The target was UPF0235 protein GXY02_03690 from an Actinomycetota bacterium, possibly a single domain of it: MTQTRDGGLSLAVWVTPGAQRSALAGVVDGRLRVRLAAPPVEGRANAELVRFVAQELRVTPRAVSLSAGGRSRRKLLHVAGVTLDDARRRLGL

The starting binder was a 121-residue nanobody: QVQLQESGGGLEQPGGSLRLSCATSGVIFSIKLMGWYRQAPGKQRELVATFRNTGVTNYADFVEGRFTISRDNAKNTVYLQMNGLRPEDTAVYYCHADILPAGSPRYSDYWGQGTQVTVSS

Modelled complex:
């Protein structure tokens, strides 16, 4: 997880759709693992990922956007309005 | 013990206004974030607005400029001014804060018990 030039954050995640509950699933090789309560359908899984990360970071979903990996389990998110230290604390990084 | 208590809820007509308050009690070293969430029956709790110690605020899209979050640092109190109320705003409103209590090694999340807001249809 790194700070971007605009003062936001870049967050690399690995997602596993089809869970009963969305949850943080630890960190492997510096990449956050996330289980998603959404079917493995791109629009549904991506929407749930945005919603869940926003909830964990105490920002609105508008503050979270998908920068890369729309069809991939490896995704890159941009997050606005949260400090690096607070994001690390809340995400376990 | 740190506790949060909401007040200011009630019954209102569409287009009306309410001001919610959330008071903190206990010996507090620092507060990083205060905010408001709401939960309607059968729905998940959702973020309404946040106010961070950095001065950054966030509002949910459904707020549409109708609500304003503010904070009185001297009183460790957060407010939600709710204007242009709609029936779909009917929910229990919860105060949230990310607090480092005096003598604690870490920040933790704290929640109030909630205050009911009802907007007639």
């Amino acid at each position: 997880m790194t700070q971007t030039r605009d003062g936001g954050l870049s967050l690399a995640v690995w997602v596993t759709p089809g869970a009963q509950r969305s949850a943080l699933a630890g960190v492997v090789d510096g990449r956050l693992r996330v289980r998603l309560a959404a079917p493995p359908v791109e629009g549904r899984a991506n929407a749930e990922l945005v919603r869940f990360v926003a909830q964990e970071l105490r920002v609105t979903p508008r503050a979270v956007s998908l920068s890369a990996g729309g069809r991939s389990r490896r995704k890159l998110l941009h997050v606005a309005g949260v400090t690096l230290d607070d994001a690390r604390r809340r995400l376990g990084l | 013990q740190v506790q949060l208590q909401e007040s200011g809820g009630g019954l209102e007509q569409p287009g009306g206004s309410l001001r919610l308050s959330c008071a903190t009690s206990g010996v507090i070293f620092s507060i990083k974030l205060m905010g408001w969430y709401r939960q309607a029956p059968g729905k998940q709790r959702e973020l309404v607005a946040t106010f961070r110690n950095t001065g950054v605020t966030n509002y949910a899209d459904f707020v549409e400029g109708r609500f304003t979050i503010s904070r009185d640092n001297a009183k460790n109190t957060v407010y939600l001014q709710m204007n242009g109320l709609r029936p779909e705003d009917t929910a229990v409103y919860y105060c949230h804060a990310d607090i480092l209590p005096a003598g604690s090694p870490r920040y933790s999340d704290y929640w109030g018990q909630g205050t009911q807001v009802t907007v007639s249809s």

The site comprised target residues L57, R62, A63, D86, R89 and R90 in helices, and R58 to T60 and A80 to T83 in loops. It was rich in arginine, with some hydrophobic surface and accessible backbone. Numbering here runs sequentially along each chain, without an antibody scheme. All structures were computed, and every effect came from comparing modelled interfaces, with nothing measured.

At the start, binder D98 and D109 in CDR3 formed salt bridges with target arginines, and binder R52 in CDR2 hydrogen-bonded to the target backbone. Binder K32 paired with target D86, while binder L33 and H96 rested against target R58. From the binder's framework, L47 lay against target V59 and T60, and D61 paired with target R62.

The first variant combined T54S and V56T in CDR2 with I99L in CDR3. T54 had grazed target T83, V56 had grazed target G81, and I99 had no steady partner. Together the substitutions hurt predicted binding, so the starting design remained the parent sequence, the one on which further variants were built. The variant could not be placed reliably on the target. Such light contacts did not explain the loss, and no single substitution could be blamed.

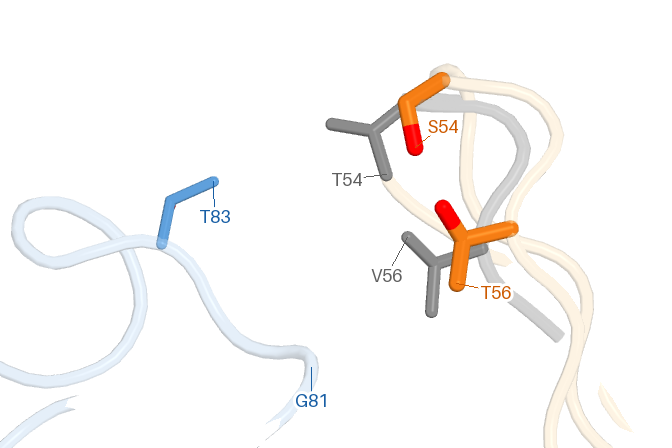
V56T and T54S near target G81 and T83, with the variant laid onto the parent's pose, old side chains in gray, new ones in orange and target residues in blue. These views use one predicted model apiece and draw its polar contacts as dashes; the text goes by what most predictions agree on, which may be fewer bonds.

R52P replaced the CDR2 arginine that hydrogen-bonded to the backbone of target L57, R58 and G81. Once it was introduced, the modelled interaction weakened greatly, and no dependable binding mode emerged. Proline has neither arginine's reach nor its hydrogen-bond donors, and its ring may also have strained the loop.

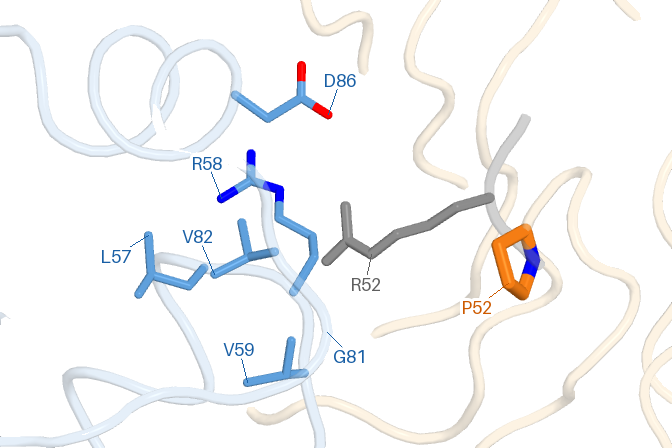
R52P beside target L57, R58, V59, G81, V82 and D86.

N58A shortened a CDR2 side chain that had rested against target V59. This variant was predicted to be a better binder than the parent sequence, and took its place. The alanine only brushed target T60. Elsewhere, hydrogen bonds appeared from binder Q44 to target R51 and from binder H96 to target R58, while binder R52 lost its bond to target L57. The asparagine may have fitted poorly, holding a polar amide against the target without a hydrogen bond in return.

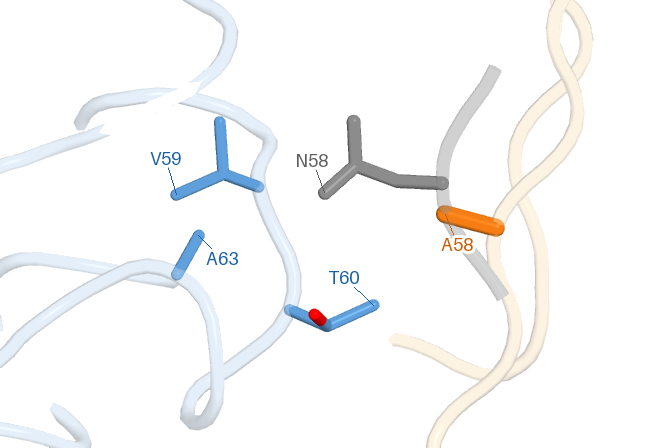
N58A beside target V59, T60 and A63.

Next came K32S in CDR1 with Y107T and S108T in CDR3. K32 had formed a salt bridge with target D86 while lying near the like charge of target R89, which both CDR3 residues touched lightly. Predicted affinity was lower than that of the parent sequence, and the variant was dropped. In a shifted pose, binder S32 only grazed target D86, T107 hydrogen-bonded to target R90, and T108 had no steady contact. Binder R52 regained its bond to target L57, but the new bonds from binder Q44 and H96 disappeared, as did the salt bridge from binder D98 to target R89. That rearrangement may have cost more than any one side chain did.

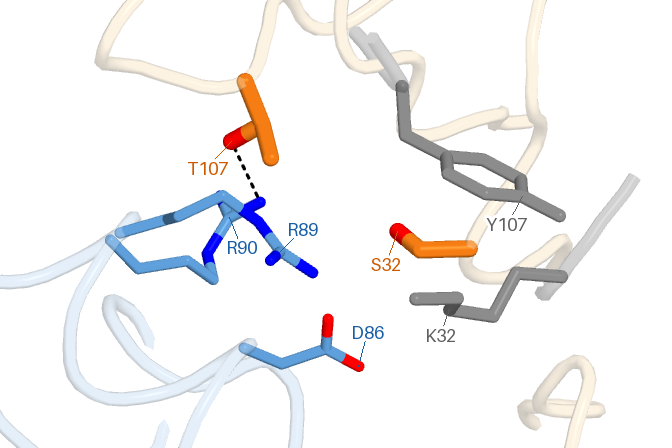
K32S and Y107T with target D86, R89 and R90.

L100P changed a CDR3 leucine that had no consistent contact with the target. It helped computed binding and joined N58A in the parent sequence. The proline itself just reached target R89. Binder R52, however, recovered its bond to the backbone of target L57 and settled against target V82, and binder Y107 came to lie on target R90. The hydrogen bonds from binder Q44 and H96 were lost, along with the salt bridge between binder K32 and target D86, so none of these appeared essential. Proline restricts the backbone, and it plausibly favored a CDR3 shape that seated other residues better.

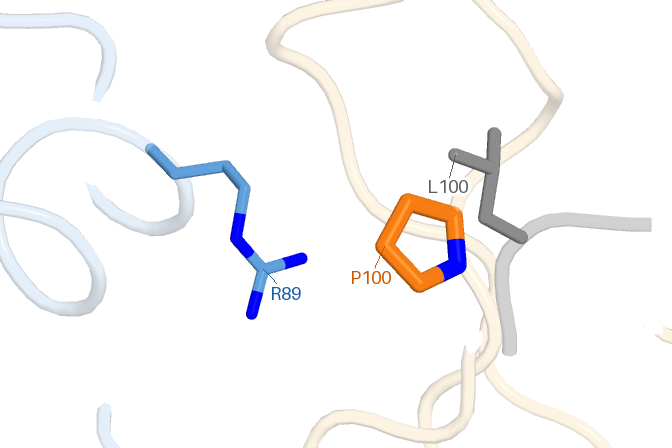
L100P near target R89, with the previous binder laid onto the new pose.

F29S exchanged a CDR1 phenylalanine, also without a steady target contact, for a small polar residue. With this substitution the predicted interaction became far weaker, and the binder's position was uncertain. The interface contacts offered no explanation. An aromatic residue here often supports CDR1 from within, so the loop may have lost its shape.

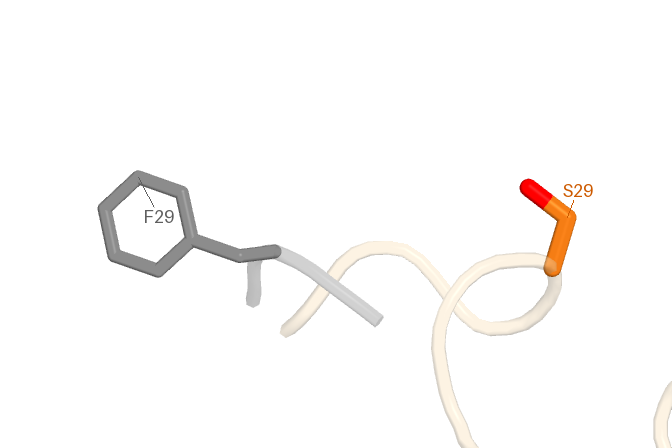
F29S with the variant laid onto the parent's pose and no target residue close enough to be drawn.

R52Q altered the arginine that now lay against target V82 as well as bonding to the backbone of target L57, R58 and G81. The variant was modelled as a far worse binder than the parent sequence, with no trustworthy placement. Glutamine can donate hydrogen bonds, but it is shorter and neutral, and probably could not span the same backbone groups.

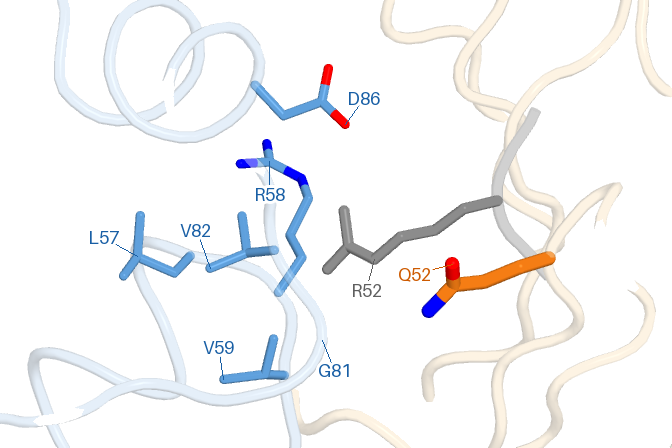
R52Q among target L57, R58, V59, G81, V82 and D86.

K32D reversed the charge of the CDR1 lysine, which in this parent leaned on target R89. The variant's expected affinity was much lower, and its orientation on the target was unresolved. An acid might seem a natural partner for that arginine, but target D86 was also nearby. Repulsion from it, or loss of lysine's long aliphatic stem, could have been responsible.

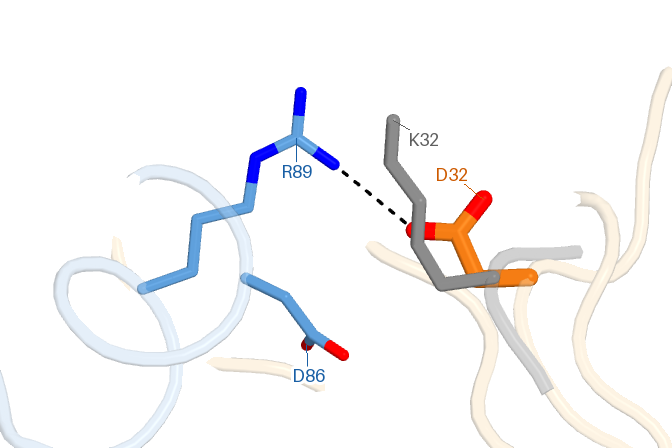
K32D near target D86 and R89.

R52T put a short, branched alcohol in place of the arginine that bonded to the target backbone and touched target V82. It hurt predicted binding badly, leaving no well-defined complex. As with glutamine, the ability to form hydrogen bonds was apparently insufficient without arginine's length and broad, charged tip.

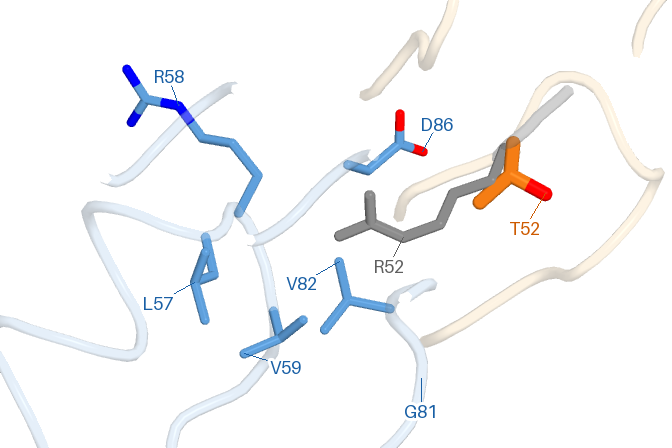
R52T with target L57, R58, V59, G81, V82 and D86, the variant laid onto the parent's pose.

R52G removed that same backbone-binding side chain altogether. Once glycine was in place, the computed interaction weakened sharply, and the binder could not be located with any certainty. Rigid, flexible and polar replacements had now fared alike, which pointed to loss of the arginine itself as the common cause.

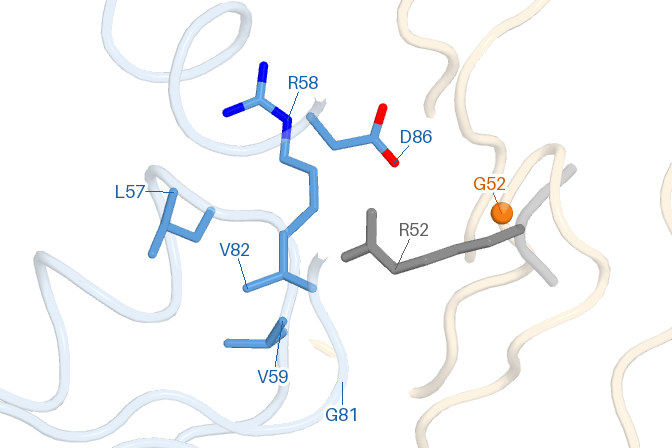
R52G beside target L57, R58, V59, G81, V82 and D86.

Another variant combined K32R, V56T and R106P, one in each CDR. K32 had rested on target R89, V56 had no steady contact, and R106 had a backbone hydrogen bond to target R89. This was predicted to be a much poorer binder than the parent sequence, and it gave no reliable pose. Proline lacks a backbone amide hydrogen and could have reshaped CDR3 or disturbed that bond, although its effect could not be separated from those of the other substitutions.

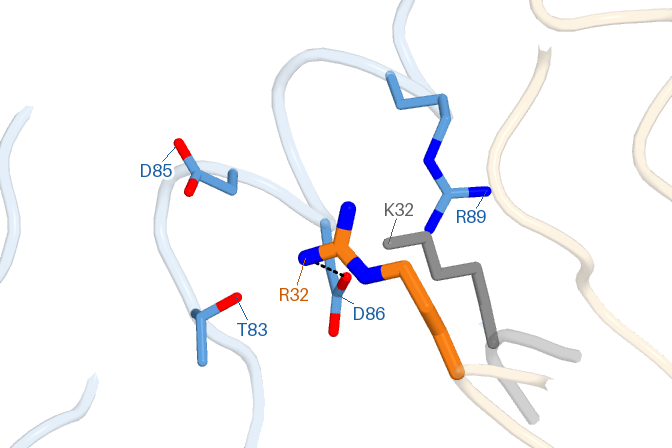
K32R with target T83, D85, D86 and R89.

D98E added one methylene to the CDR3 aspartate that formed salt bridges with target R89 and R90. Modelled affinity fell far below that of the parent sequence, and no clear binding mode remained. Since the charge was unchanged, the position seemed to depend on exactly where the carboxylate sat.

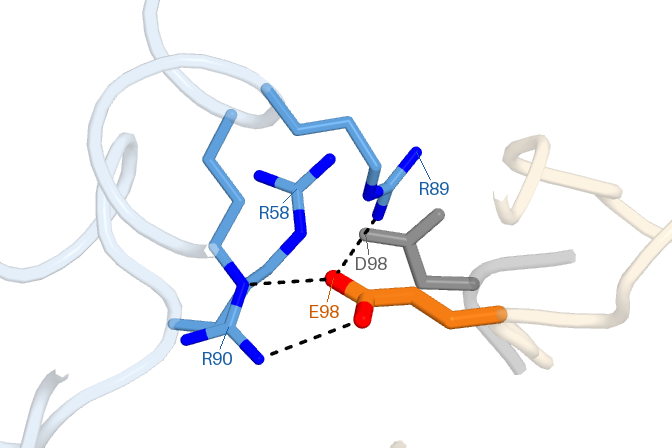
D98E among target R58, R89 and R90.

D109G took the side chain from the other CDR3 aspartate, which paired with target R58 and R90. It severely hurt predicted binding, and the complex was too uncertain to read. The aspartate had linked arginines from separate stretches of the target, and losing that link was the likely cause, perhaps compounded by a looser backbone.

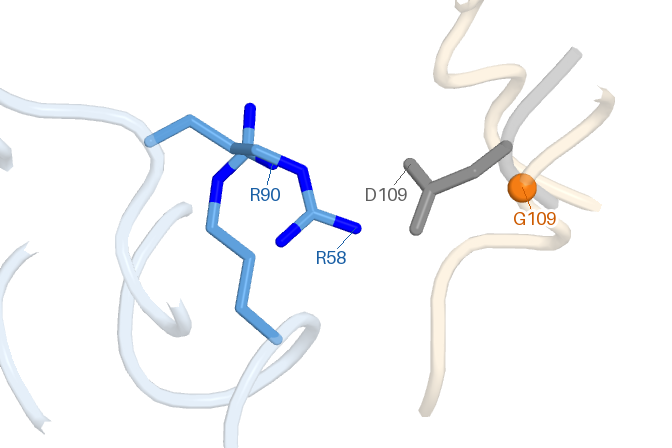
D109G with target R58 and R90.

K32N, Y107L and D109V were then made together. K32 had lain against target R89 and Y107 against target R90, while D109 had bridged target R58 and R90. With these introduced, the modelled interaction weakened greatly, though a pose could still be read. Binder N32 hydrogen-bonded to target R90, L107 lay along target R89 and R90, and V109 scarcely reached target R58. Binder D98 picked up a salt bridge with target R58, and binder L47 lost contact with target T60. Binder R52 left target V82 and paired with target D86, close to the like charge of target R90. The new contacts evidently did not compensate. Given D109G, the missing aspartate was a reasonable suspect, but this variant did not isolate it.

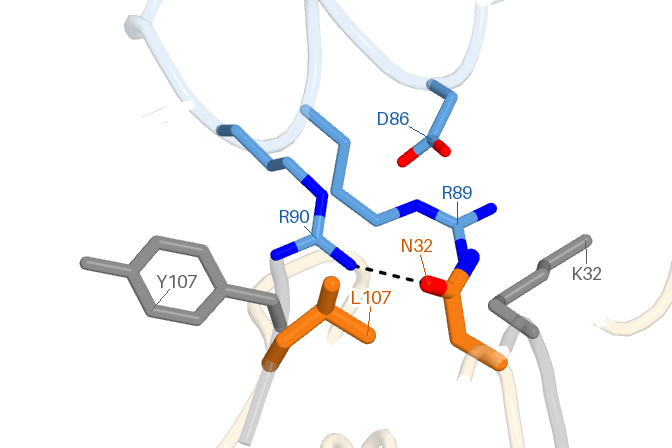
Y107L and K32N near target D86, R89 and R90.

The next variant combined K32R and R106P with A58N, which restored the starting asparagine. K32 and the backbone of R106 had both contacted target R89, and A58 had brushed target T60. It was computed to be a far worse binder than the parent sequence and lacked a credible placement. This agreed with the earlier variant carrying K32R and R106P, and with the preference for alanine over asparagine, without showing how much each mattered.

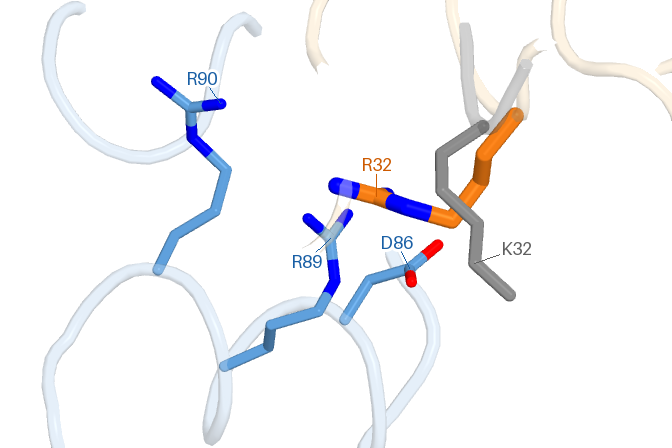
K32R with target D86, R89 and R90, the variant laid onto the parent's pose.

P105S replaced a CDR3 proline in glancing contact with target R89. Predicted affinity seemed about the same as that of the parent sequence, which was kept. Serine touched the same arginine just as lightly, suggesting that the ring was not needed here for either contact or loop shape.

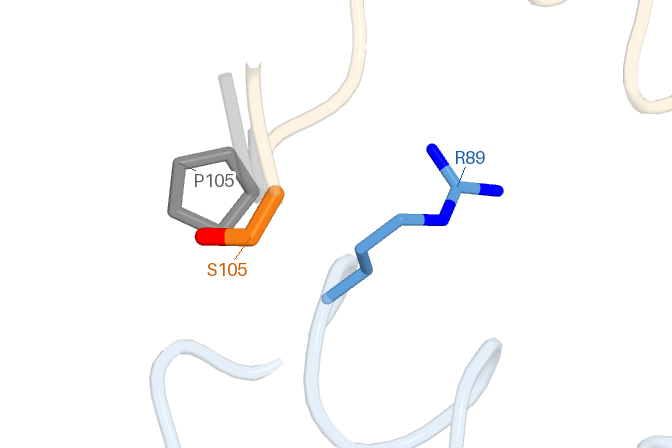
P105S beside target R89.

T50Q lengthened a CDR2 residue that had only skimmed target R58. The substitution hurt modelled binding greatly and left the pose in doubt. That faint contact hardly accounted for the result, but a longer side chain may have crowded the target or neighboring binder residues.

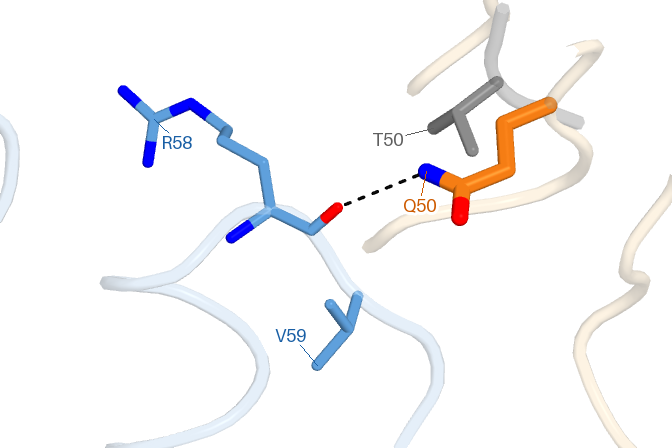
T50Q near target R58 and V59.

D98Y put an aromatic ring where the aspartate had paired with target R89 and R90. With tyrosine there, the predicted interaction was much weaker, and no convincing complex formed. Tyrosine can stack against arginine, but it is neutral and bulky. Taken with D98E, the result suggested that this position needed both a negative charge and a short side chain.

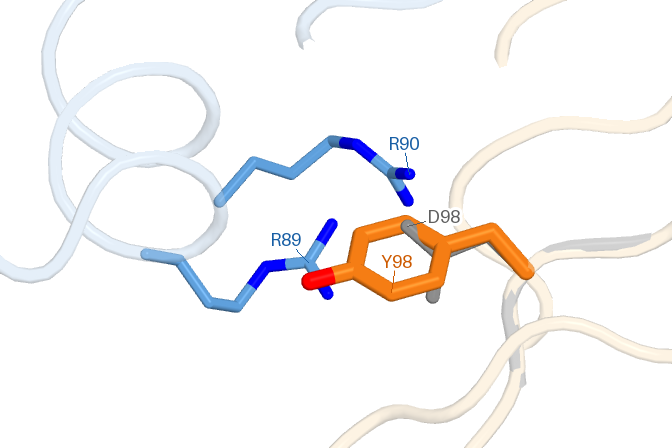
D98Y with target R89 and R90, the variant laid onto the parent's pose.

M34Q in CDR1 was combined with A58Q in CDR2 and Y107K in CDR3. M34 had no steady target contact, A58 had lightly touched target T60, and Y107 had rested on target R90. The variant was predicted to be a better binder than the parent sequence, and all three substitutions were kept. Binder Q58 lay against target V59 and hydrogen-bonded to the backbone of target T60 and A80. Neither Q34 nor K107 of the binder held a target contact, while binder P100 settled more fully against target R89. Glutamine, one methylene longer than asparagine, may have reached backbone partners that the original amide could not, which would explain why both removing and extending that amide were favorable. The gain, however, could be assigned only to the three substitutions together.

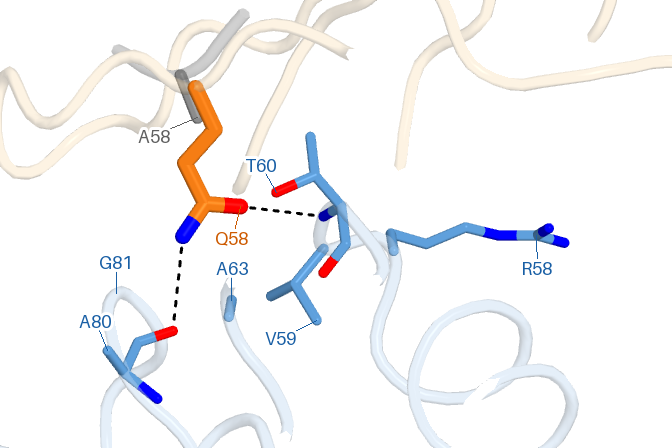
A58Q among target R58, V59, T60, A63, A80 and G81.

The best design overall carried M34Q, N58Q, L100P and Y107K relative to the start. It had a confidently modelled interface and was predicted to bind far better than the starting nanobody: QVQLQESGGGLEQPGGSLRLSCATSGVIFSIKLQGWYRQAPGKQRELVATFRNTGVTQYADFVEGRFTISRDNAKNTVYLQMNGLRPEDTAVYYCHADIPPAGSPRKSDYWGQGTQVTVSS

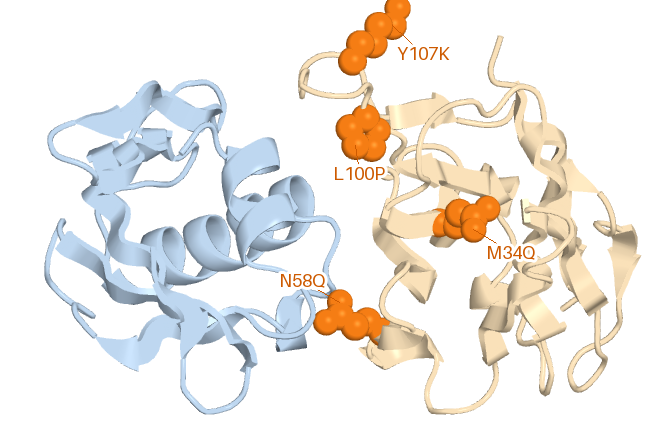
The whole final complex, with the target in pale blue, the binder in pale orange and the side chains that differ from the start as orange spheres.

Overall, the predictions favored a binder that met this target's arginines with well-placed acids and its exposed backbone with long hydrogen-bond donors. That meant aspartate at binder position 98 for target R89 and R90, aspartate at 109 for target R58 and R90, and arginine at 52 for the backbone of target L57, R58 and G81. At binder position 58, alanine was preferred to asparagine, and glutamine, tested only alongside other substitutions, added backbone bonds. Proline was favored at binder position 100, probably for loop shape. Around these, the final model placed binder L33 and H96 against target R58, binder L47 against target V59 and T60, binder D61 with target R62, and binder P105 and S108 at target R89.

The predictions argued against replacing binder R52, D98 or D109, even with glutamate in the case of D98. They also disfavored aspartate at binder position 32, glutamine at 50, serine at 29, and the variants combining K32R with R106P. Binder positions 105 and 107 appeared more forgiving, but having little contact with the target did not by itself make a residue safe to change.